The target was a DUF3168 domain-containing protein.

Target sequence: MSISISKHIYSKLSNSIELASLVGDKIYTISTKSETTFPFIVYKRSELIPNHTKDRYDTGDKVTVEVIVATDNYFDSIKVAEAVRVALDGNRGKYDTFNVIDSKLLSADEDFIEDTFIQRLVFSFETDTE

Starting minibinder sequence: MTEEEEDQFIKSFIAFFAVISMFNGLDGSPEGKREGYRFLRRRQPEQYERFKELLRKRGEPDPLN

This is the structural model for those sequences.
């Protein structure tokens, strides 16, 4: 169930018109490509928190996803990061075995590593099984 | 492989190093950089060997040595 959160992330990011204009189709999971061009996006599920309040909500798991924006220009990193937030924050999705019923940005920070400008966005997704 | 293609490969590999460093909370210390490159070598050993050879061709050391 929570394993499929990757479908939600990819769907929302790849269907964003603004992200398509900024990064094209360069939206990857941690398991893919060592060959790309700037700018690009990589995401990874970093944490799954089982639902401890199920008797109040019809919810499954809370899933944390880290989204990394990598660019060769600082201002571009900001533009892409803002587009990522617009694409993911507060959005919902219905999938075969689960639904995303809420999403929120938990944190954002930046770094500069080996001539690469980095924006790291951490989102929490609340899911249920219907 | 053209020199332009080699430059792009090197840039790509370094960009993924930066991403891995961010995902794993690695700092910019020599030890942190080595851990990031070890992660990439484990996941993509053939690509890491190519990266190392291209660096050597340019007079650059293997990041793990």
């Amino acid at each position: 169930m929570s394993i499929s959160i990757s479908k939600h992330i990819y769907s929302k990011l790849s269907n964003s018109i603004e992200l398509a204009s900024l990064v094209g189709d360069k939206i990857y999971t941690i398991s893919t490509k060592s060959e790309t061009t700037f700018p690009f996006i990589v995401y990874k599920r970093s944490e799954l928190i089982p639902n401890h309040t199920k008797d109040r909500y019809d919810t499954g798991d809370k899933v944390t996803v880290e989204v990394i924006v990598a660019t060769d220009n600082y201002f571009d990193s900001i533009k892409v990061a803002e587009a990522v937030r617009v694409a993911l924050d507060g959005n919902r999705g219905k999938y075969d075995t689960f639904n995303v019923i809420d999403s929120k940005l938990l944190s954002a920070d930046e770094d500069f590593i080996e001539d690469t400008f980095i924006q790291r966005l951490v989102f929490s997704f609340e899911t249920d099984t219907e | 492989m053209t020199e332009e293609e080699e430059d792009q490969f090197i840039k790509s590999f370094i960009a993924f190093f930066a991403v891995i460093s961010m995902f794993n909370g690695l700092d910019g210390s020599p030890e942190g950089k080595r851990e990031g490159y070890r992660f990439l070598r484990r996941r993509q050993p053939e690509q890491y060997e190519r990266f190392k050879e291209l660096l050597r061709k340019r007079g650059e050391p293997d990041p793990l040595n």

All structures and binding effects described here were inferred by computation, not observed in experiments.

## Variant 1: position 15

Swapping A to L at position 15 of the binder was predicted to be harmful. In the starting design, A15 sat in helix 1 against target F38 and F40. With leucine there, the complex could not be modelled reliably, perhaps because the larger side chain had no room beside those rings. The starting design remained the template, the best design so far and the basis for the next swap.

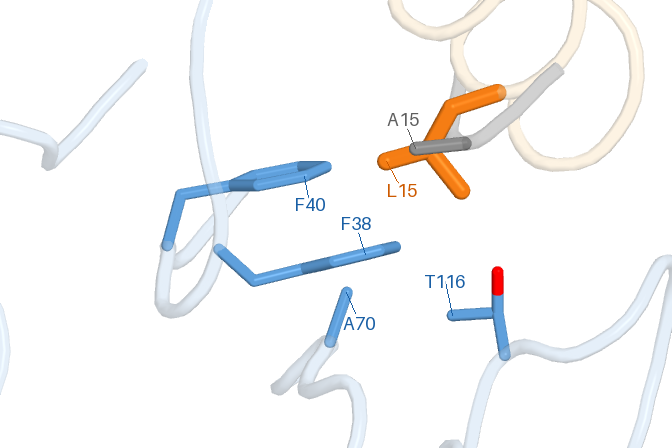
A to L at position 15 beside target F38, F40, A70 and T116, with the old side chain gray, the new one orange and target residues blue. The close-ups each come from a single predicted structure, whose polar contacts are dashed; the text goes by what most predictions agree on, which may be fewer bonds.

## Variant 2: position 47

Q to N at position 47, in helix 3, was computed to be neutral. The glutamine had only grazed target S34 and E35, while the shorter asparagine rested against target K33. Moving a polar side chain's contact along this loop apparently mattered little, and the template kept Q47.

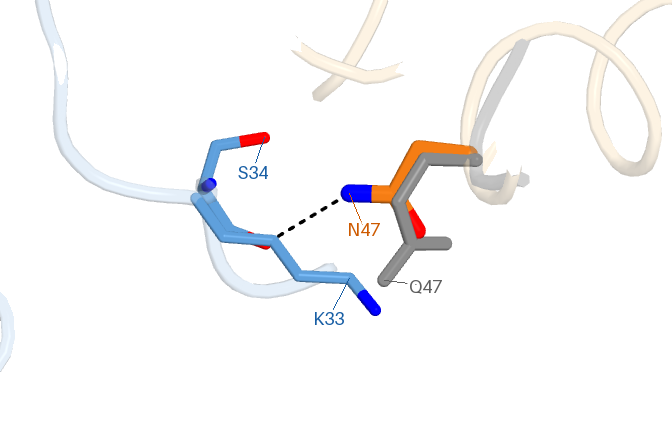
Q to N at position 47 near target K33 and S34, with the old binder laid onto the new pose.

## Variant 3: position 21

Changing S to Y at position 21 was expected to leave affinity about the same. Both side chains reached from helix 1 to target I113, so the ring found no new partner. Elsewhere, binder I20 lost its contact with target I30, and binder M22 with target I68. The swap was not kept.

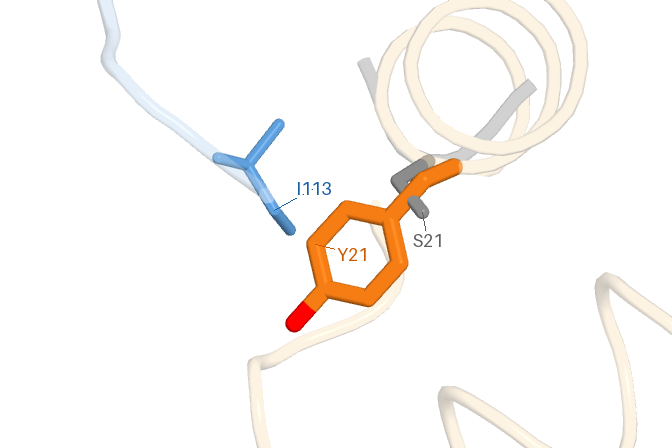
S to Y at position 21 beside target I113.

## Variant 4: position 16

F to M at position 16, also in helix 1, was predicted to be harmless. Phenylalanine had touched target K33, S34, T36 and F40. Methionine kept only F40, while binder S12 picked up packing against target T36. This suggested that the ring's contacts with the polar loop were dispensable or easily compensated. With nothing gained overall, the template stayed as it was.

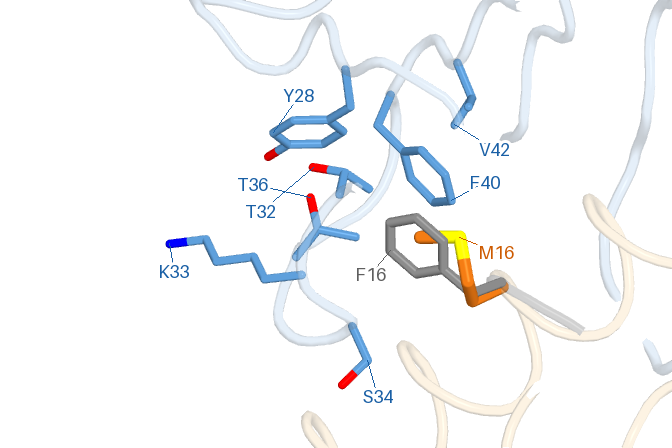
F to M at position 16 among target residues including K33, S34, T36 and F40.

## Variant 5: positions 15, 16 and 47

Three swaps came together: A to G at position 15, F to L at position 16 and Q to R at position 47. The combination was computed to be neutral.

Without the methyl group, G15 only brushed target F38, F40 and T116. L16 retained target F40 alone, and R47 settled against target E35. Binder Q8 lost its hydrogen bond to the target T36 backbone, and binder M22 left target D111. These effects may have been small or may have cancelled, and the set was not adopted.

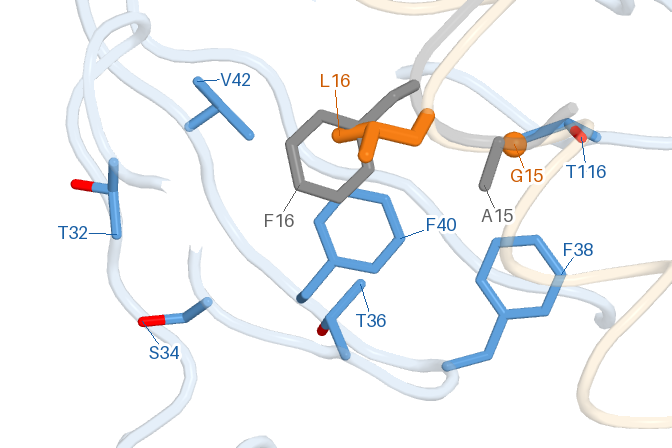
F to L at position 16 and A to G at position 15, with target residues including T36, F38, F40 and T116.

## Variant 6: position 50

The swap of R to K at position 50 was expected to enhance affinity. Arginine at this helix 3 site had made no lasting contact with the target, whereas lysine formed a salt bridge with target E35. Since both are positively charged, the difference probably lay in how well lysine's length and compact charged tip suited that acidic loop residue. This variant became the template.

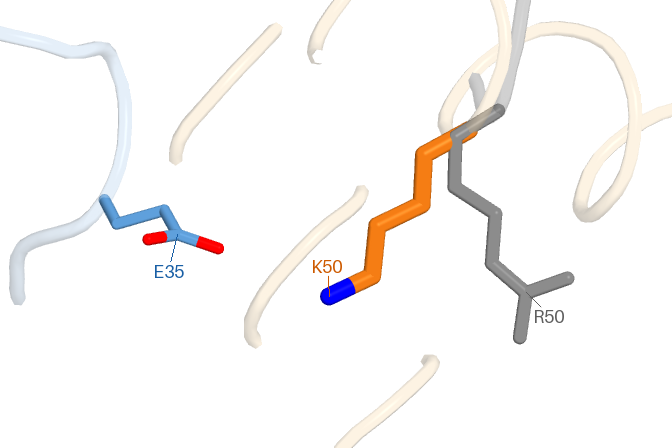
R to K at position 50 beside target E35.

## Variant 7: positions 16, 17 and 43

Together, F to L at position 16, F to H at position 17 and R to Q at position 43 were computed to be unfavorable. Position 16 kept target F40 but gave up S34, T36 and V42. H17 lost the phenylalanine's packing against target E114, and Q43, in helix 2, lost the arginine's faint contact with target S31.

Hydrogen bonds from binder Q8 and S12 to the target backbone also disappeared, as did the contact between binder A18 and target T116. A new hydrogen bond from the binder F23 backbone to target K44 evidently did not compensate. No single swap could be blamed, and the template was unchanged.

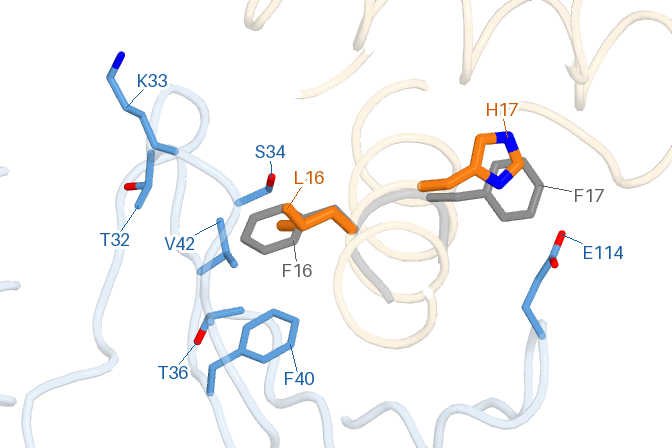
F to L at position 16 and F to H at position 17, with target residues including S34, F40, V42 and E114.

## Variant 8: positions 15, 16 and 43

Combining A to G at position 15, F to L at position 16 and R to L at position 43 was predicted to be very helpful. G15 again only skimmed target F38, F40 and T116, and L16 held just F40. Where R43 had scarcely reached target S31, however, L43 lay against both S31 and T32.

Binder S12 traded its hydrogen bond to the target S34 backbone for one to the F38 backbone, and gained packing with T37 and F38. Binder Q8 lost its bond to target T36, and binder F13 left target S34.

The same swaps at 15 and 16 had been part of neutral variant 5, which pointed toward L43 as a contributor. That comparison did not isolate it, because positions 47 and 50 also differed. All three swaps entered the template, joining K50.

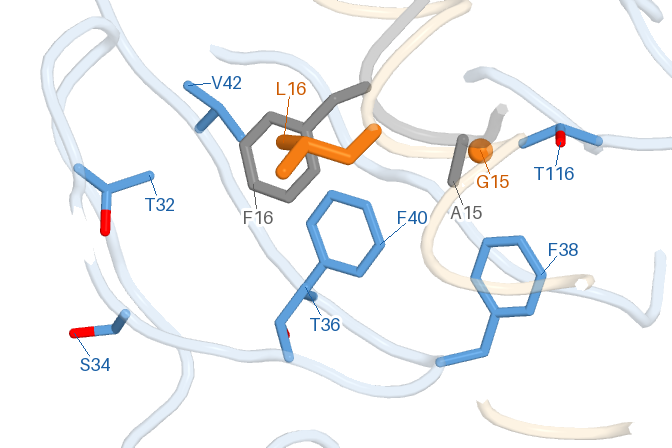
F to L at position 16 and A to G at position 15, near target residues including S34, F38, F40 and V42.

## Variant 9: position 23

F to W at position 23 was expected to reduce affinity. From helix 1, F23 had nestled among target I30, V42, Y43, K44, E66 and I68, mostly strand residues. Tryptophan kept most of these contacts and hydrogen-bonded to E66, but the backbone bond to K44 was lost. Binder V19 also parted from target V42, and binder L43 from target T32, so the larger ring may have nudged the binder out of place. F23 stayed.

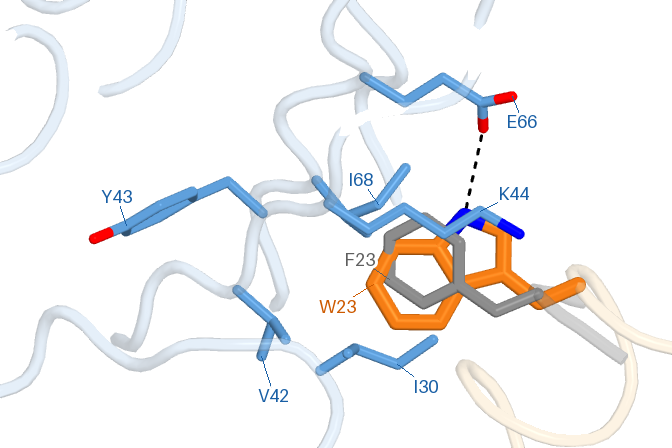
F to W at position 23 among target I30, V42, Y43, K44, E66 and I68.

## Variant 10: position 23

At the same site, F to I at position 23 was predicted to be harmless. Isoleucine reached only target I30, K44 and I68 and lacked the backbone hydrogen bond. Meanwhile, binder V19 gained target F40, and binder S12 stopped packing against target F38. A smaller hydrophobic group therefore seemed adequate, but it offered no advantage and was not carried forward.

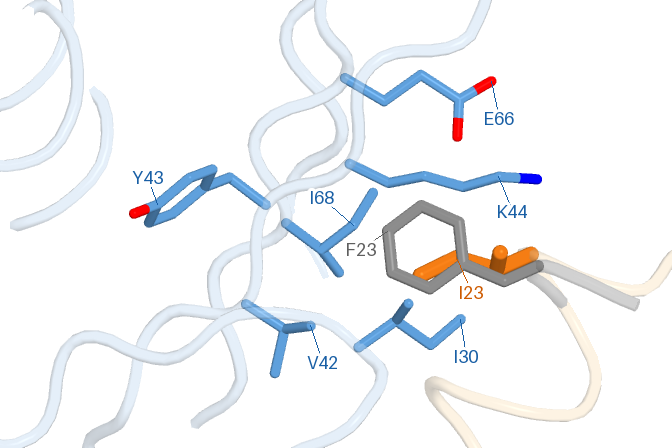
F to I at position 23 among target I30, V42, Y43, K44, E66 and I68.

## Variant 11: position 16

With L to W at position 16, affinity was expected to stay about level. Tryptophan added target Y28 and V42 to leucine's contact with F40, and binder A18 regained target T116. Binder S12, however, moved its hydrogen bond and packing from target F38 to T36, and binder Q8 lost target T37. That rearrangement may have offset the extra hydrophobic contact. The template kept L16.

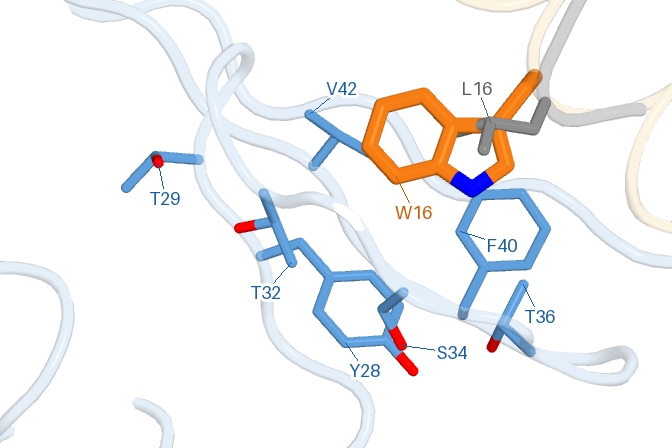
L to W at position 16, with target residues including Y28, T36, F40 and V42.

## Variant 12: position 11

K to L at position 11, in helix 1, was computed to be strongly unfavorable. Either side chain made only glancing contact with target F38. Further away, binder S12 lost packing with target F38, binder L43 left target T32, and binder Q44 lost its hydrogen bond to the target S34 backbone. The contacts at position 11 itself did not explain so large an effect. K11 was retained.

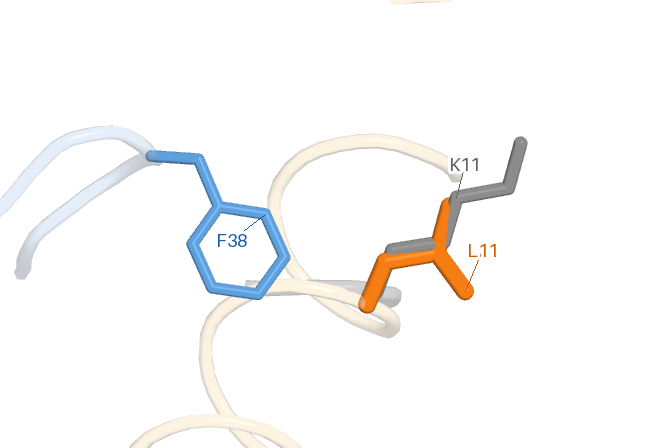
K to L at position 11 beside target F38.

## Variant 13: position 12

Exchanging S to T at position 12 was predicted to be harmful. This helix 1 serine had sat against target T37 and F38 and hydrogen-bonded to the F38 backbone. Threonine touched both as well as T36, but bonded to the T36 backbone instead.

Binder A18 and V19 gained target T116 and F40, respectively, while binder M22 and L43 lost target I113 and T32. The extra methyl group may have altered how the helix sat on the loop. The swap was dropped.

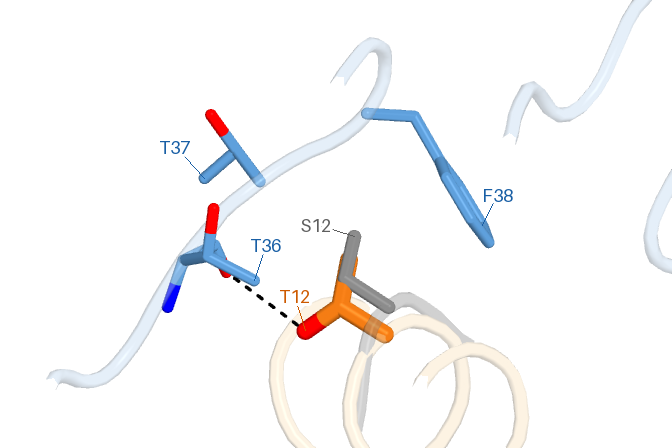
S to T at position 12 beside target T36, T37 and F38.

## Variant 14: position 12

S to K at position 12 was expected to reduce affinity sharply. No dependable binding arrangement emerged, so lysine's contacts could not be compared with serine's hold on target T37 and F38. Taken with the threonine result, this suggested a tight site suited to a small hydrogen-bonding side chain. S12 remained in the template.

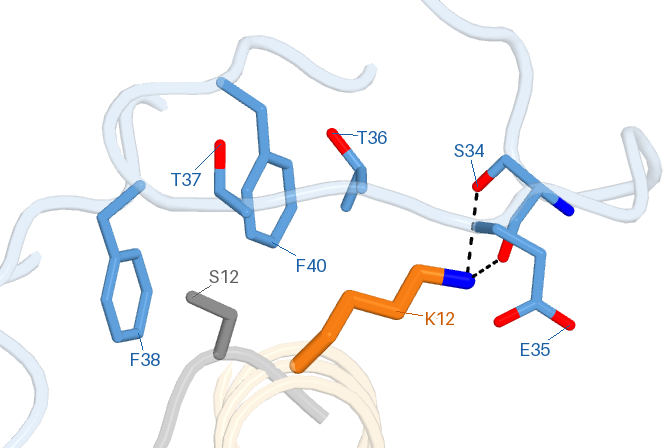
S to K at position 12, with target S34 through F38 and F40.

## Variant 15: position 43

The swap of L to N at position 43 was computed to be unfavorable. Leucine's packing against target S31 and T32 gave way to a marginal contact with target K33, and binder Q8 lost target T37. Asparagine has a similar branching pattern but is smaller and polar, so leucine's nonpolar surface probably mattered here. The template did not change.

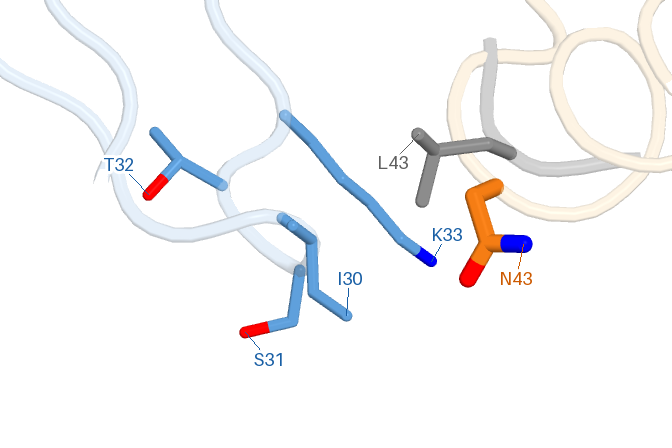
L to N at position 43 beside target I30, S31, T32 and K33.

## Variant 16: position 43

L to F at position 43 was predicted to be very harmful. The ring reached target S31 but not T32. Binder Q8 again lost target T37, and binder Q44 lost its bond to the target S34 backbone. Hydrophobicity alone thus seemed insufficient, and a broad, flat ring probably fitted this loop less well than leucine, which stayed.

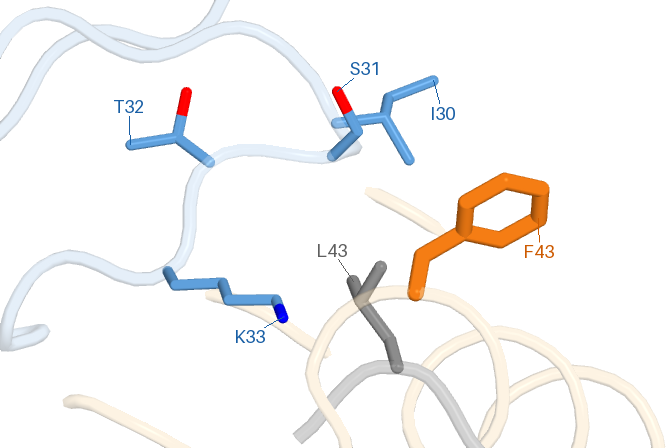
L to F at position 43 beside target I30, S31, T32 and K33.

## Variant 17: positions 23, 39 and 44

This variant carried F to Y at position 23, F to M at position 39 and Q to Y at position 44. It was computed to be highly unfavorable, and no trustworthy model of the complex resulted.

In the template, F23 had filled the site around target V42 and I68, while F39, in helix 2, had no persistent target contact. Q44, in a binder loop, had touched target K33 and hydrogen-bonded to the backbone of target T32 and S34. Burying a hydroxyl, disturbing the binder's fold and losing those bonds were all possible causes that could not be separated. None of the swaps was kept.

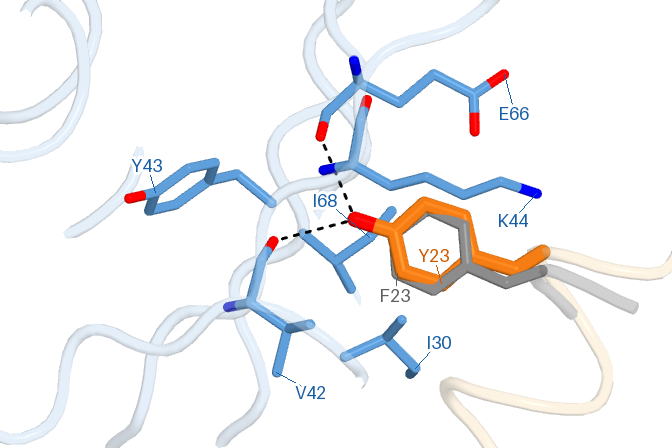
F to Y at position 23 among target I30, V42, Y43, K44, E66 and I68.

## Variant 18: position 18

A to V at position 18, in helix 1, was computed to be favorable. Valine preserved alanine's contacts with target I113 and E114 and also reached target I118. Binder F17 lost target E114 and binder M22 lost target I113, but better filling of the space by the two isoleucines plausibly outweighed this. V18 joined the template.

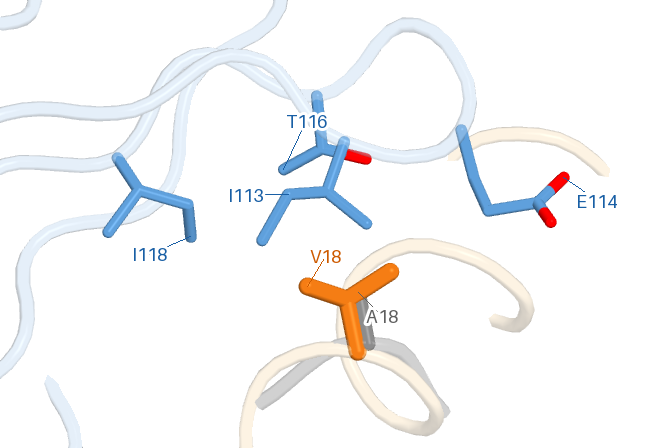
A to V at position 18 beside target I113, E114, T116 and I118.

Variant 18 was the best design overall and was predicted to bind far better than the start. It carried A to G at position 15, F to L at position 16, A to V at position 18, R to L at position 43 and R to K at position 50.

Final sequence: MTEEEEDQFIKSFIGLFVVISMFNGLDGSPEGKREGYRFLRRLQPEQYEKFKELLRKRGEPDPLN

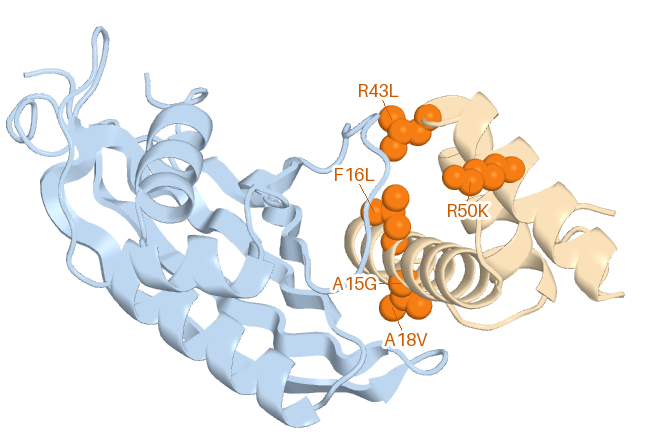
The whole final complex, with the target pale blue, the binder pale orange and side chains that differ from the start as orange spheres.

The predictions favored a binder that laid a hydrophobic helix face across the target's strands. In the confidently modelled final complex, binder L16, V18, V19, M22 and F23 covered target F40, V42, I68, I113 and I118. Position 18 preferred valine to alanine, position 23 accepted phenylalanine or isoleucine, and position 16 tolerated several hydrophobic sizes. Position 15 appeared to need a small residue.

The target's loops seemed to call for a precise fit. The favored design had serine at 12 and glutamine at 44 bonding to the target backbone, and leucine at 43 against target S31 and T32. Binder K50 and K33 formed salt bridges with target E35 and E114, respectively.

The predictions argued against leucine at binder positions 11 or 15, threonine or lysine at 12, tryptophan at 23, and asparagine or phenylalanine at 43. They favored side chains sized to their sites, with the polar contacts along the target's loops left intact.